# Nanobody variants against a bacterial CENP-V/GFA domain-containing protein

The target was a CENP-V/GFA domain-containing protein from Bacteria.

Target sequence: MIKHQGGCFCGNIKFSTEYDPMLVMACHCKTCDKMLGVGTGVTAIFSEEEVIFEGELKRYSALGSSGNQLHYDFCGNCGNNIATYPLLIAGILYMHIGSFDNPLAFTPKVEIWNKTKPVWFKSEGCIVESFEDNGSLERIQMLMENMDQRQ

Starting nanobody, numbered sequentially along the chain: QVQLVESGGGSVQAGGSLRLSCAASGRIDDIASLAWFRQAPGKERENVAVISKTDRAIYYAESVKGRFTISRDNAKNTVYLQMNSLKPEDTAVYYCAAYAIRRDGKGPFYASYYWGQGTQVTVSS

Here is the predicted structure of the unmutated complex.
């Protein structure tokens, strides 16, 4: 049964998932600022096979703020950023929450790269763990195990 | 848990080719991606190539782009590394690795790496 779905602005890209995300994360790094906008680098984290895509995504590959390679997938017609593949942990997929039909279903619980967060940006108390930089994989995984956002 | 067994290592002259294989067994449905790493004497282990379960994430280290190709056979649960135009600098122990993501319905989630024993690749001038 479909739990979440969305697509790009022009409708050429569609996606759906039967799952809730493992975690919703906000990133304040310079790369996310360029790709998603300052203060809006919020993604829902899934395993790659949990999200089904329709339409052909275009890809830009670059080094992220941590120095590890990322694939950014977007709609080639309207430019809508859809998904990010963090290649250090390939198999994980970050879905940009703005591309879901109901982005208000997603509340970030973790933020990373807090050291570059604008002083004018404040979270409304939803963040339970904040990291100055990329955050350790072990700590983020431990938070996912203890928080289980799928409830 | 996931078990990984590498094969295909050996000695070859510079300019030659080798094909490494890594067979995965155990909880293979948990595997999200398969990778090759290598470690030369006195150096840190480095990621050489990665392929995700859906093929949507593929990575190559800059030092091997155009020479190495990662692929997998899902029916055999095997990942391959085709290494062409080998150089003495490619001499290392090559390790297969699996990034596994365990989901438990609405329960705890866990992710971890599993490693093979390694296979030696030696490239002589």
């Amino acid at each position: 049964m479909i739990k979440h779905q969305g697509g790009c602005f022009c409708g050429n890209i569609k996606f759906s998932t039967e799952y809730d995300p493992m975690l919703v994360m906000a990133c304040h790094c310079k790369t996310c600022d360029k790709m998603l906008g300052v203060g809006t680098g919020v993604t829902a984290i899934f395993s790659e096979e949990e999200v089904i895509f329709e339409g052909e995504l275009k890809r830009y590959s670059a080094l992220g703020s941590s120095g590890n390679q990322l694939h950014y997938d977007f709609c080639g017609n309207c430019g809508n950023n859809i998904a990010t593949y963090p290649l250090l942990i390939a198999g994980i997929l970050y879905m940009h929450i703005g591309s879901f039909d109901n982005p208000l279903a997603f509340t970030p619980k973790v933020e990373i790269w807090n050291k570059t967060k604008p002083v004018w940006f404040k979270s409304e108390g939803c963040i339970v763990e904040s990291f100055e930089d990329n955050g350790s994989l072990e700590r983020i995984q431990m938070l996912m195990e203890n928080m289980d956002q799928r409830q | 848990q996931v078990q990984l067994v590498e094969s295909g290592g050996g000695s070859v002259q510079a300019g030659g080719s080798l094909r490494l294989s890594c067979a995965a067994s155990g909880r293979i449905d948990d595997i999200a991606s398969l990778a090759w790493f290598r470690q030369a004497p006195g150096k840190e282990r480095e990621n050489v190539a990665v392929i995700s379960k859906t093929d949507r994430a593929i990575y190559y280290a800059e030092s091997v782009k155009g020479r190495f190709t990662i692929s997998r056979d899902n029916a055999k649960n095997t990942v391959y590394l085709q290494m062409n135009s080998l150089k003495p600098e490619d001499t290392a122990v090559y390790y297969c690795a699996a990034y596994a993501i365990r989901r438990d319905g609405k329960g705890p989630f866990y992710a971890s790496y599993y490693w093979g024993q390694g296979t030696q690749v030696t490239v002589s001038s």

All structures and binding effects described here were computed predictions, and none was measured.

## T54I and Y99R

Thr54 in the binder's CDR2 hydrogen-bonded to target Glu48 and lay against both it and Glu49, in a helix. Tyr99 in CDR3 rested on target Ile89 and Ile92. With T54I and Y99R, predicted affinity increased, and the variant became the baseline.

Ile54 still touched both glutamates and bonded to Glu48 through its backbone. Arg99 traded hydrophobic contact for a hydrogen bond to the backbone of target Leu88, which binder Tyr113 no longer made. Arginine's reach may have suited that loop, but neither replacement was tested alone.

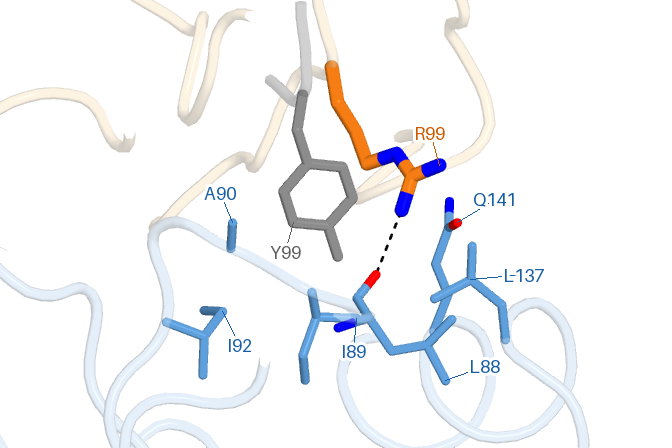
Y99R near target Leu88, Ile89 and Ile92, with the old side chain gray, the new one orange and target residues blue. In every panel, a dashed line is a polar contact in that particular model; the text goes by what most predictions agree on, which may be fewer bonds.

## A57S, G107M and P108W

Ala57 in CDR2 lay against Tyr85 on a target strand, while Gly107 and Pro108 in CDR3 only grazed the helical target residue Glu145. The variant was a much poorer predicted binder.

No reliable binding mode emerged, so contacts could not explain the loss.

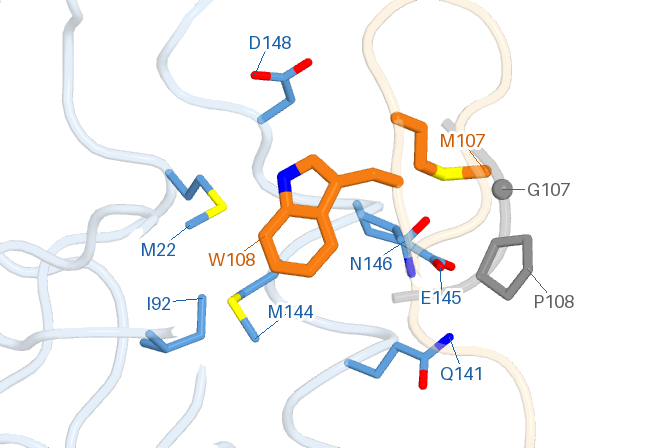
P108W and G107M, overlaid on the earlier pose, near target Met22, Met144 and Glu145.

## S33A, I54T, G107M and P108W

Ser33 in CDR1 touched target Ala90, and Ile54 sat against target Glu48 and Glu49. Their replacements were combined with the same pair at Gly107 and Pro108, beside target Glu145. This was a better predicted binder, and all four replacements entered the baseline.

Ala33 kept the Ala90 contact, and the restored Thr54 again offered a hydroxyl to Glu48. Met107 reached target Met22 and made a backbone hydrogen bond to target Asp148, while Trp108 leaned on Glu145. The larger side chains probably added buried surface, although their earlier showing suggested that any benefit depended on the accompanying residues.

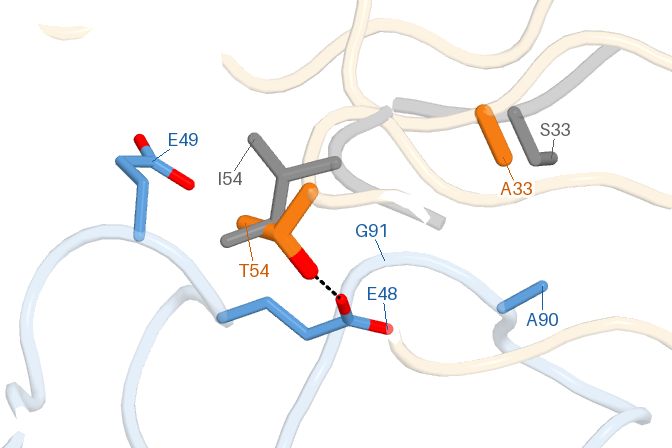
I54T and S33A beside target Glu48, Glu49 and Ala90.

## A57S and A111I

Ala57 touched target Tyr85. Ala111 in CDR3 contacted target Leu137 and made a backbone hydrogen bond to target Gln141. Predicted affinity was essentially unchanged, so the baseline stayed.

Ser57 hydrogen-bonded to target Glu48, binder Lys53 formed a salt bridge with target Glu49, and Ile111 additionally reached target Glu138. These gains may have been offset by binder Val50 losing target Leu87 and binder Tyr59 losing target His71 and Tyr85.

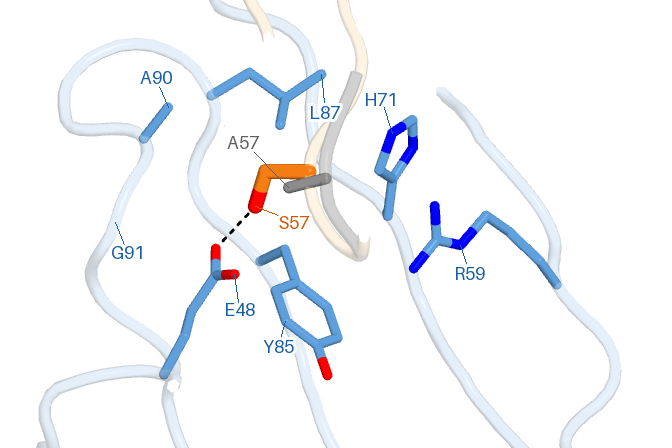
A57S among target Glu48, Tyr85 and Ala90.

## R56E and Y110I

Arg56 in CDR2 lay against target Phe53 and Tyr85 and hydrogen-bonded to Tyr85 and the backbones of target Glu48 and Val51. Its own backbone bonded to target Arg59. Tyr110 in CDR3 only brushed target Gln141. Predicted affinity decreased sharply.

The complex could not be modelled with confidence. Glutamate cannot donate arginine's hydrogen bonds and would bring negative charge near Glu48, making R56E the likelier cause.

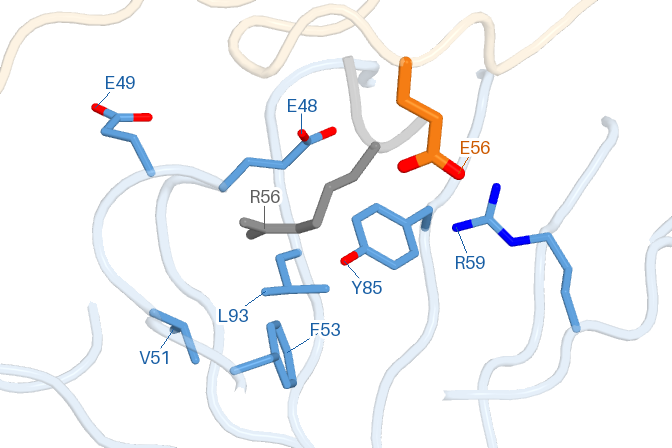
R56E, overlaid on the earlier pose, near target Glu48, Val51, Phe53 and Tyr85.

## L34H, A57S and I58L

Leu34 in CDR1 had no persistent target contact. In CDR2, Ala57 touched target Tyr85, and the backbone of Ile58 bonded to His71 on a target strand. Predicted affinity increased, making this variant the baseline.

His34 also made no lasting contact, and Leu58 kept the backbone bond. Ser57 bonded to target Glu48, binder Lys53 paired with target Glu49, and binder Trp108 gained target Met144. Much the same CDR2 gains and losses had accompanied A57S without benefit, so the serine's bond alone did not explain the improvement. His34 or Leu58 may have helped position the loops.

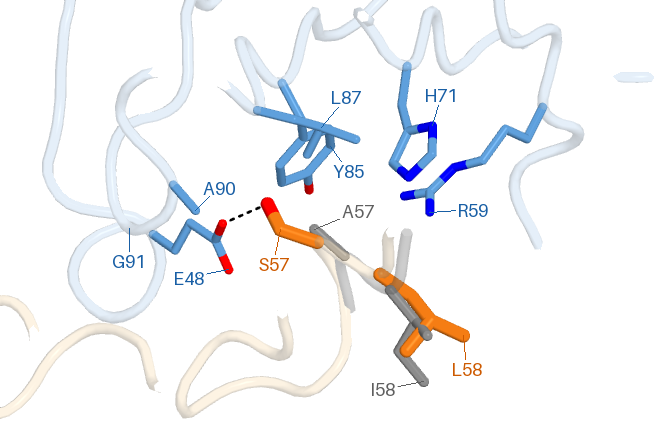
A57S and I58L near target Glu48, His71 and Tyr85.

## R56D, S57T, L58D and S112N

Binder Arg56 held its network around target Phe53 and Tyr85, Ser57 bonded to target Glu48, and Leu58 to target His71. Ser112 in CDR3 grazed target Gln141. These replacements gave a far poorer predicted binder.

Its placement was uncertain. Two new carboxylates near an acidic helix, with the arginine gone, were plausibly unfavorable.

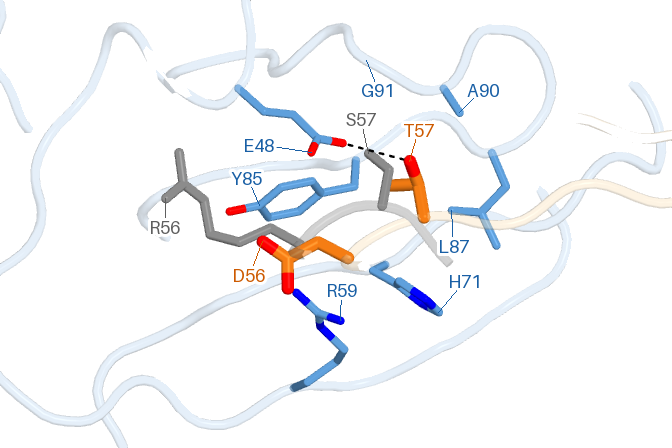
R56D and S57T near target Glu48, Arg59 and Tyr85.

## S52D, T54S, L58E and W108M

In CDR2, Ser52 and Thr54 both hydrogen-bonded to target Glu48, and Leu58 to target His71. Trp108 rested on target Met22 and Met144. Predicted affinity decreased greatly.

No dependable pose was found. Asp52 would have faced Glu48 with a like charge, and methionine offered less surface than tryptophan, so either could have contributed.

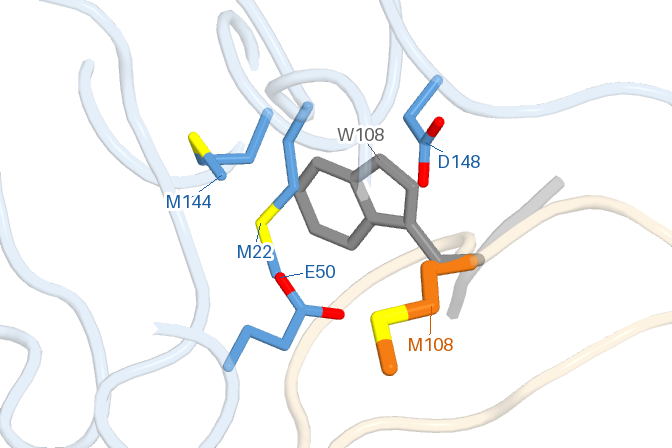
W108M, overlaid on the earlier pose, near target Met22 and Met144.

## R56V and S57K

Binder Arg56 spanned target Glu48, Val51, Phe53 and Tyr85, and Ser57 bonded to Glu48. The result was a much poorer predicted binder.

The model settled on no clear arrangement. Moving the positive charge one position along did not compensate, suggesting that arginine's shape and hydrogen bonds mattered beyond its charge.

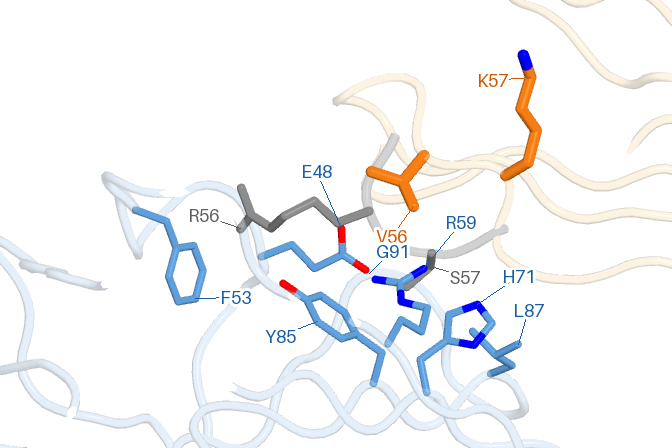
R56V and S57K, overlaid on the earlier pose, near target Glu48, Phe53 and Tyr85.

## R56N and I101P

Binder Arg56 bonded to the backbones of target Glu48 and Val51, while Ile101 in CDR3 contacted the target strand residues Ser47 and Ile92. A large decrease in predicted affinity followed.

The binding mode was unresolved. Asparagine can donate hydrogen bonds but was probably too short, and proline may have distorted CDR3.

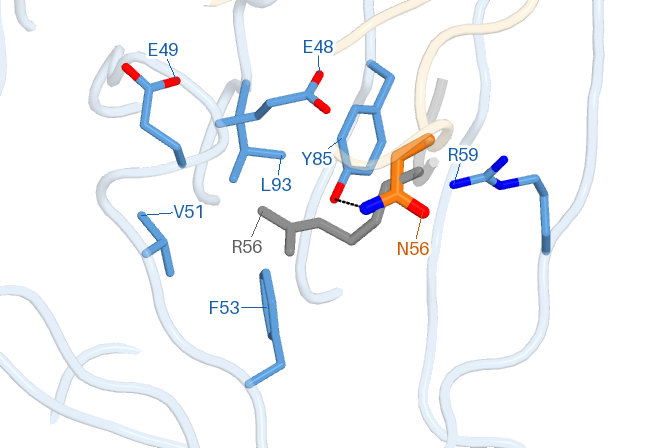
R56N near target Glu48, Val51, Phe53 and Tyr85.

## T54L, R103H and W108K

Binder Thr54 bonded to target Glu48. In CDR3, Arg103 touched target Tyr19 and formed a salt bridge with target Glu50, and Trp108 covered target Met22 and Met144. The variant was a poorer predicted binder.

Leu54 kept its packing but lost the hydrogen bond, His103 only skimmed target Glu49, and Lys108 found no stable partner. Since isoleucine at 54 had appeared in an improved variant, the lost salt bridge and methionine contacts were the likelier causes.

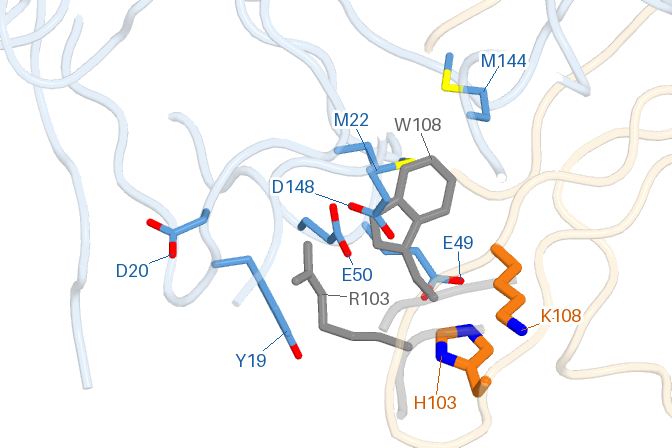
W108K and R103H near target Tyr19, Met22, Glu50 and Met144.

## R56V, S57A, Y110V and S112G

Binder Arg56 and Ser57 both bonded to target Glu48. Tyr110 by now lay on target Ile89 and Ile92, and Ser112 grazed target Gln141. Predicted affinity decreased steeply.

No trustworthy complex resulted. Alanine at 57 had been tolerated earlier, pointing instead toward the missing arginine or the smaller CDR3 side chains.

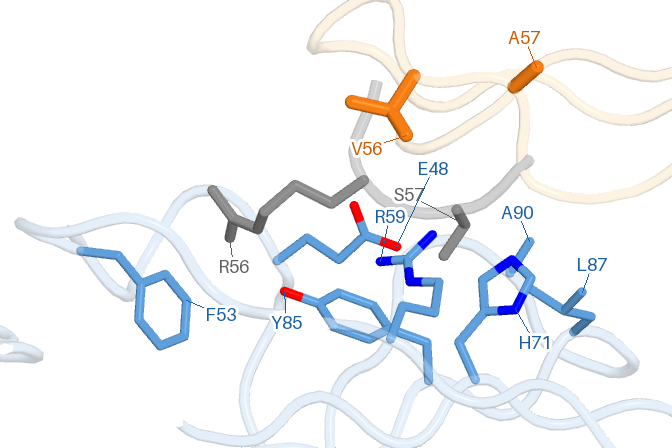
R56V and S57A, overlaid on the earlier pose, near target Glu48, Phe53 and Tyr85.

## T54A, R56Y, K106Y and F109Y

Binder Thr54 and Arg56 hydrogen-bonded to target Glu48. In CDR3, Lys106 brushed target Asp148, and Phe109 had no consistent contact. This variant was a far poorer predicted binder.

Tyr56 still lay against target Phe53 and Tyr85 and kept the backbone bond to target Arg59, but arginine's other hydrogen bonds vanished, as did that of Thr54. The CDR3 tyrosines added almost no contact. Aromatic packing apparently could not substitute for the polar network.

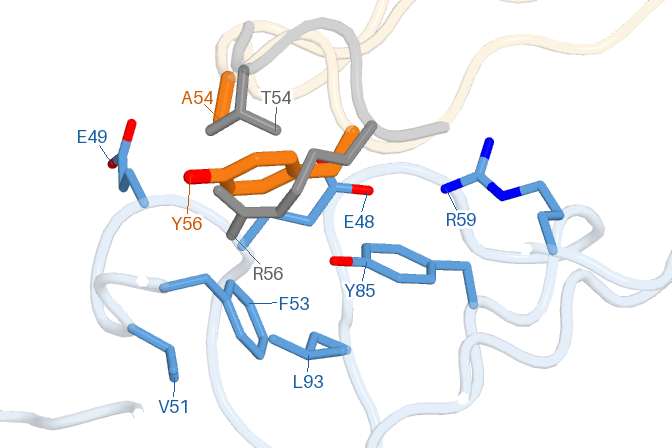
R56Y and T54A among target Glu48, Glu49, Phe53 and Tyr85.

## S52R, Y59E, R99V and W108S

Binder Ser52 bonded to target Glu48, and Tyr59 in CDR2 contacted target Gln69 and Leu87. Arg99 now only skimmed target Leu88, Ile89 and Ala90, while Trp108 lay on the two target methionines. Predicted affinity decreased by a wide margin.

With no credible pose, the cause remained open. Two aromatic contacts were removed, and arginine may have been too bulky at 52 despite its complementary charge.

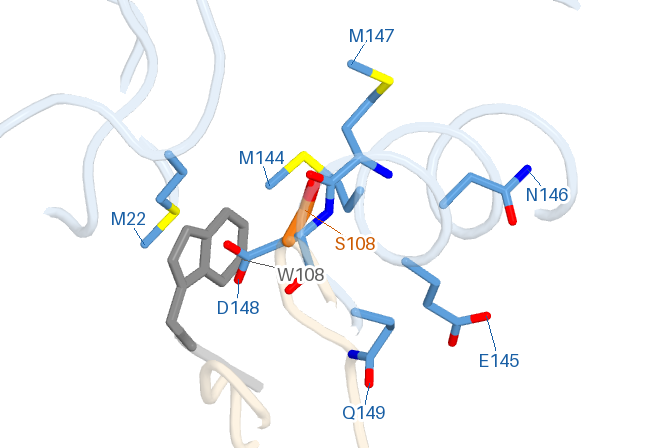
W108S, overlaid on the earlier pose, near target Met22, Met144 and Asp148.

## R56S and S57F

Binder Arg56 made its hydrogen bonds beside target Phe53 and Tyr85, and Ser57 bonded to target Glu48. Replacing both produced a much poorer predicted binder.

Phe57 spread across target His71, Tyr85, Pro86, Leu87 and Ala90, but Ser56 retained only the Tyr85 packing and the backbone bond to target Arg59. Binder Trp108 also lost target Met144. Even broad new packing did not seem to repay the lost bonds around Glu48.

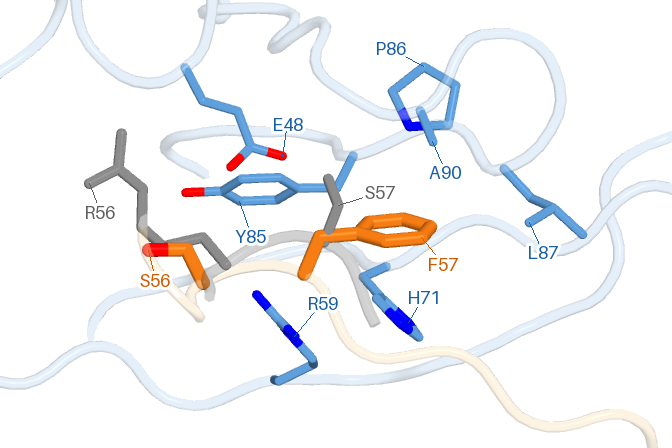
R56S and S57F among target Glu48, His71, Tyr85 and Leu87.

## L58I, M107G and W108Y

Binder Leu58 bonded to target His71, Met107 now rested on target Arg150, and Trp108 contacted target Met22 and Met144. Predicted affinity decreased.

Ile58 preserved the backbone bond, Gly107 lost contact, and Tyr108 lay against target Asp148 instead. Binder Phe109 picked up Met22, but the smaller residues at 107 and 108 probably covered this patch less well.

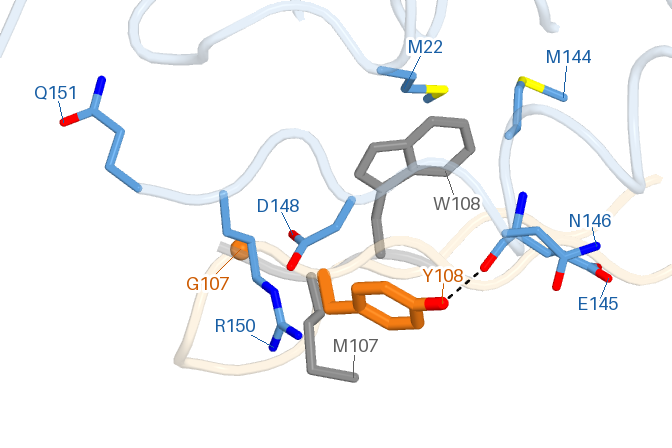
W108Y and M107G near target Met22, Met144, Asp148 and Arg150.

## K53Y, L58I, W108Y and F109V

Lys53 in CDR2 formed a salt bridge with target Glu49, Leu58 bonded to target His71, and Trp108 touched both target methionines. Phe109 had no regular partner. The variant was a much poorer predicted binder.

Its pose was unreliable. L58I and W108Y had already appeared in a milder loss, so removing the salt bridge, or the phenylalanine that had then covered Met22, may have deepened it.

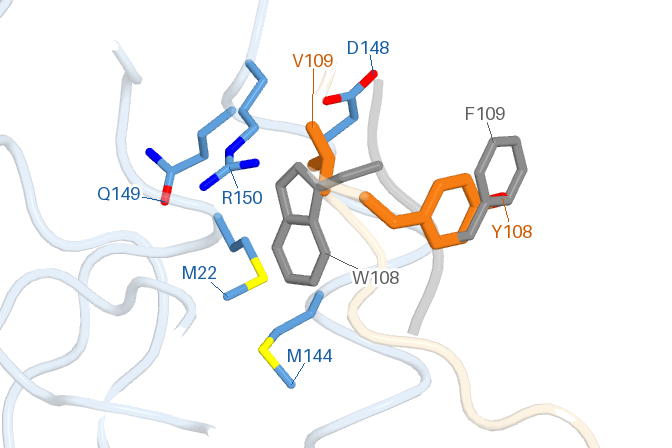
W108Y and F109V near target Met22, Met144 and Asp148.

## The resulting design

The best design was the baseline established by L34H, A57S and I58L, which also carried S33A, Y99R, G107M and P108W. It was a far better predicted binder than the starting nanobody, with a confidently modelled interface.

Final sequence: QVQLVESGGGSVQAGGSLRLSCAASGRIDDIAAHAWFRQAPGKERENVAVISKTDRSLYYAESVKGRFTISRDNAKNTVYLQMNSLKPEDTAVYYCAARAIRRDGKMWFYASYYWGQGTQVTVSS

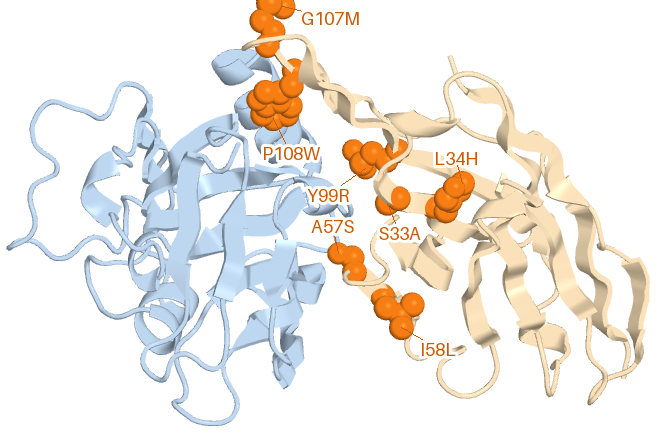
The whole final complex, with the target pale blue, the binder pale orange and side chains differing from the start as orange spheres.

## What the predictions favored

The predictions favored hydrogen-bond donors and positive charges facing the target's acidic helix: binder Ser52, Thr54 and Ser57 at Glu48, Lys53 at Glu49, and Arg103 at Glu50. Binder Arg56 appeared central, combining hydrogen bonds with packing on target Phe53 and Tyr85. Every variant lacking it had much lower predicted affinity, although each carried other replacements too.

Elsewhere, the favored binder side chains were hydrophobic or aromatic: Trp108 on target Met22 and Met144, Met107 along target Arg150, Tyr59 on target Leu87, and Ile101 and Tyr110 around target Ile92. A small residue at binder position 33 sufficed against target Ala90, and position 58 bonded to target His71 through its backbone.

The predictions argued against replacing Arg56, adding acidic residues to CDR2, shrinking Trp108, or trading the polar network around target Glu48 for extra packing.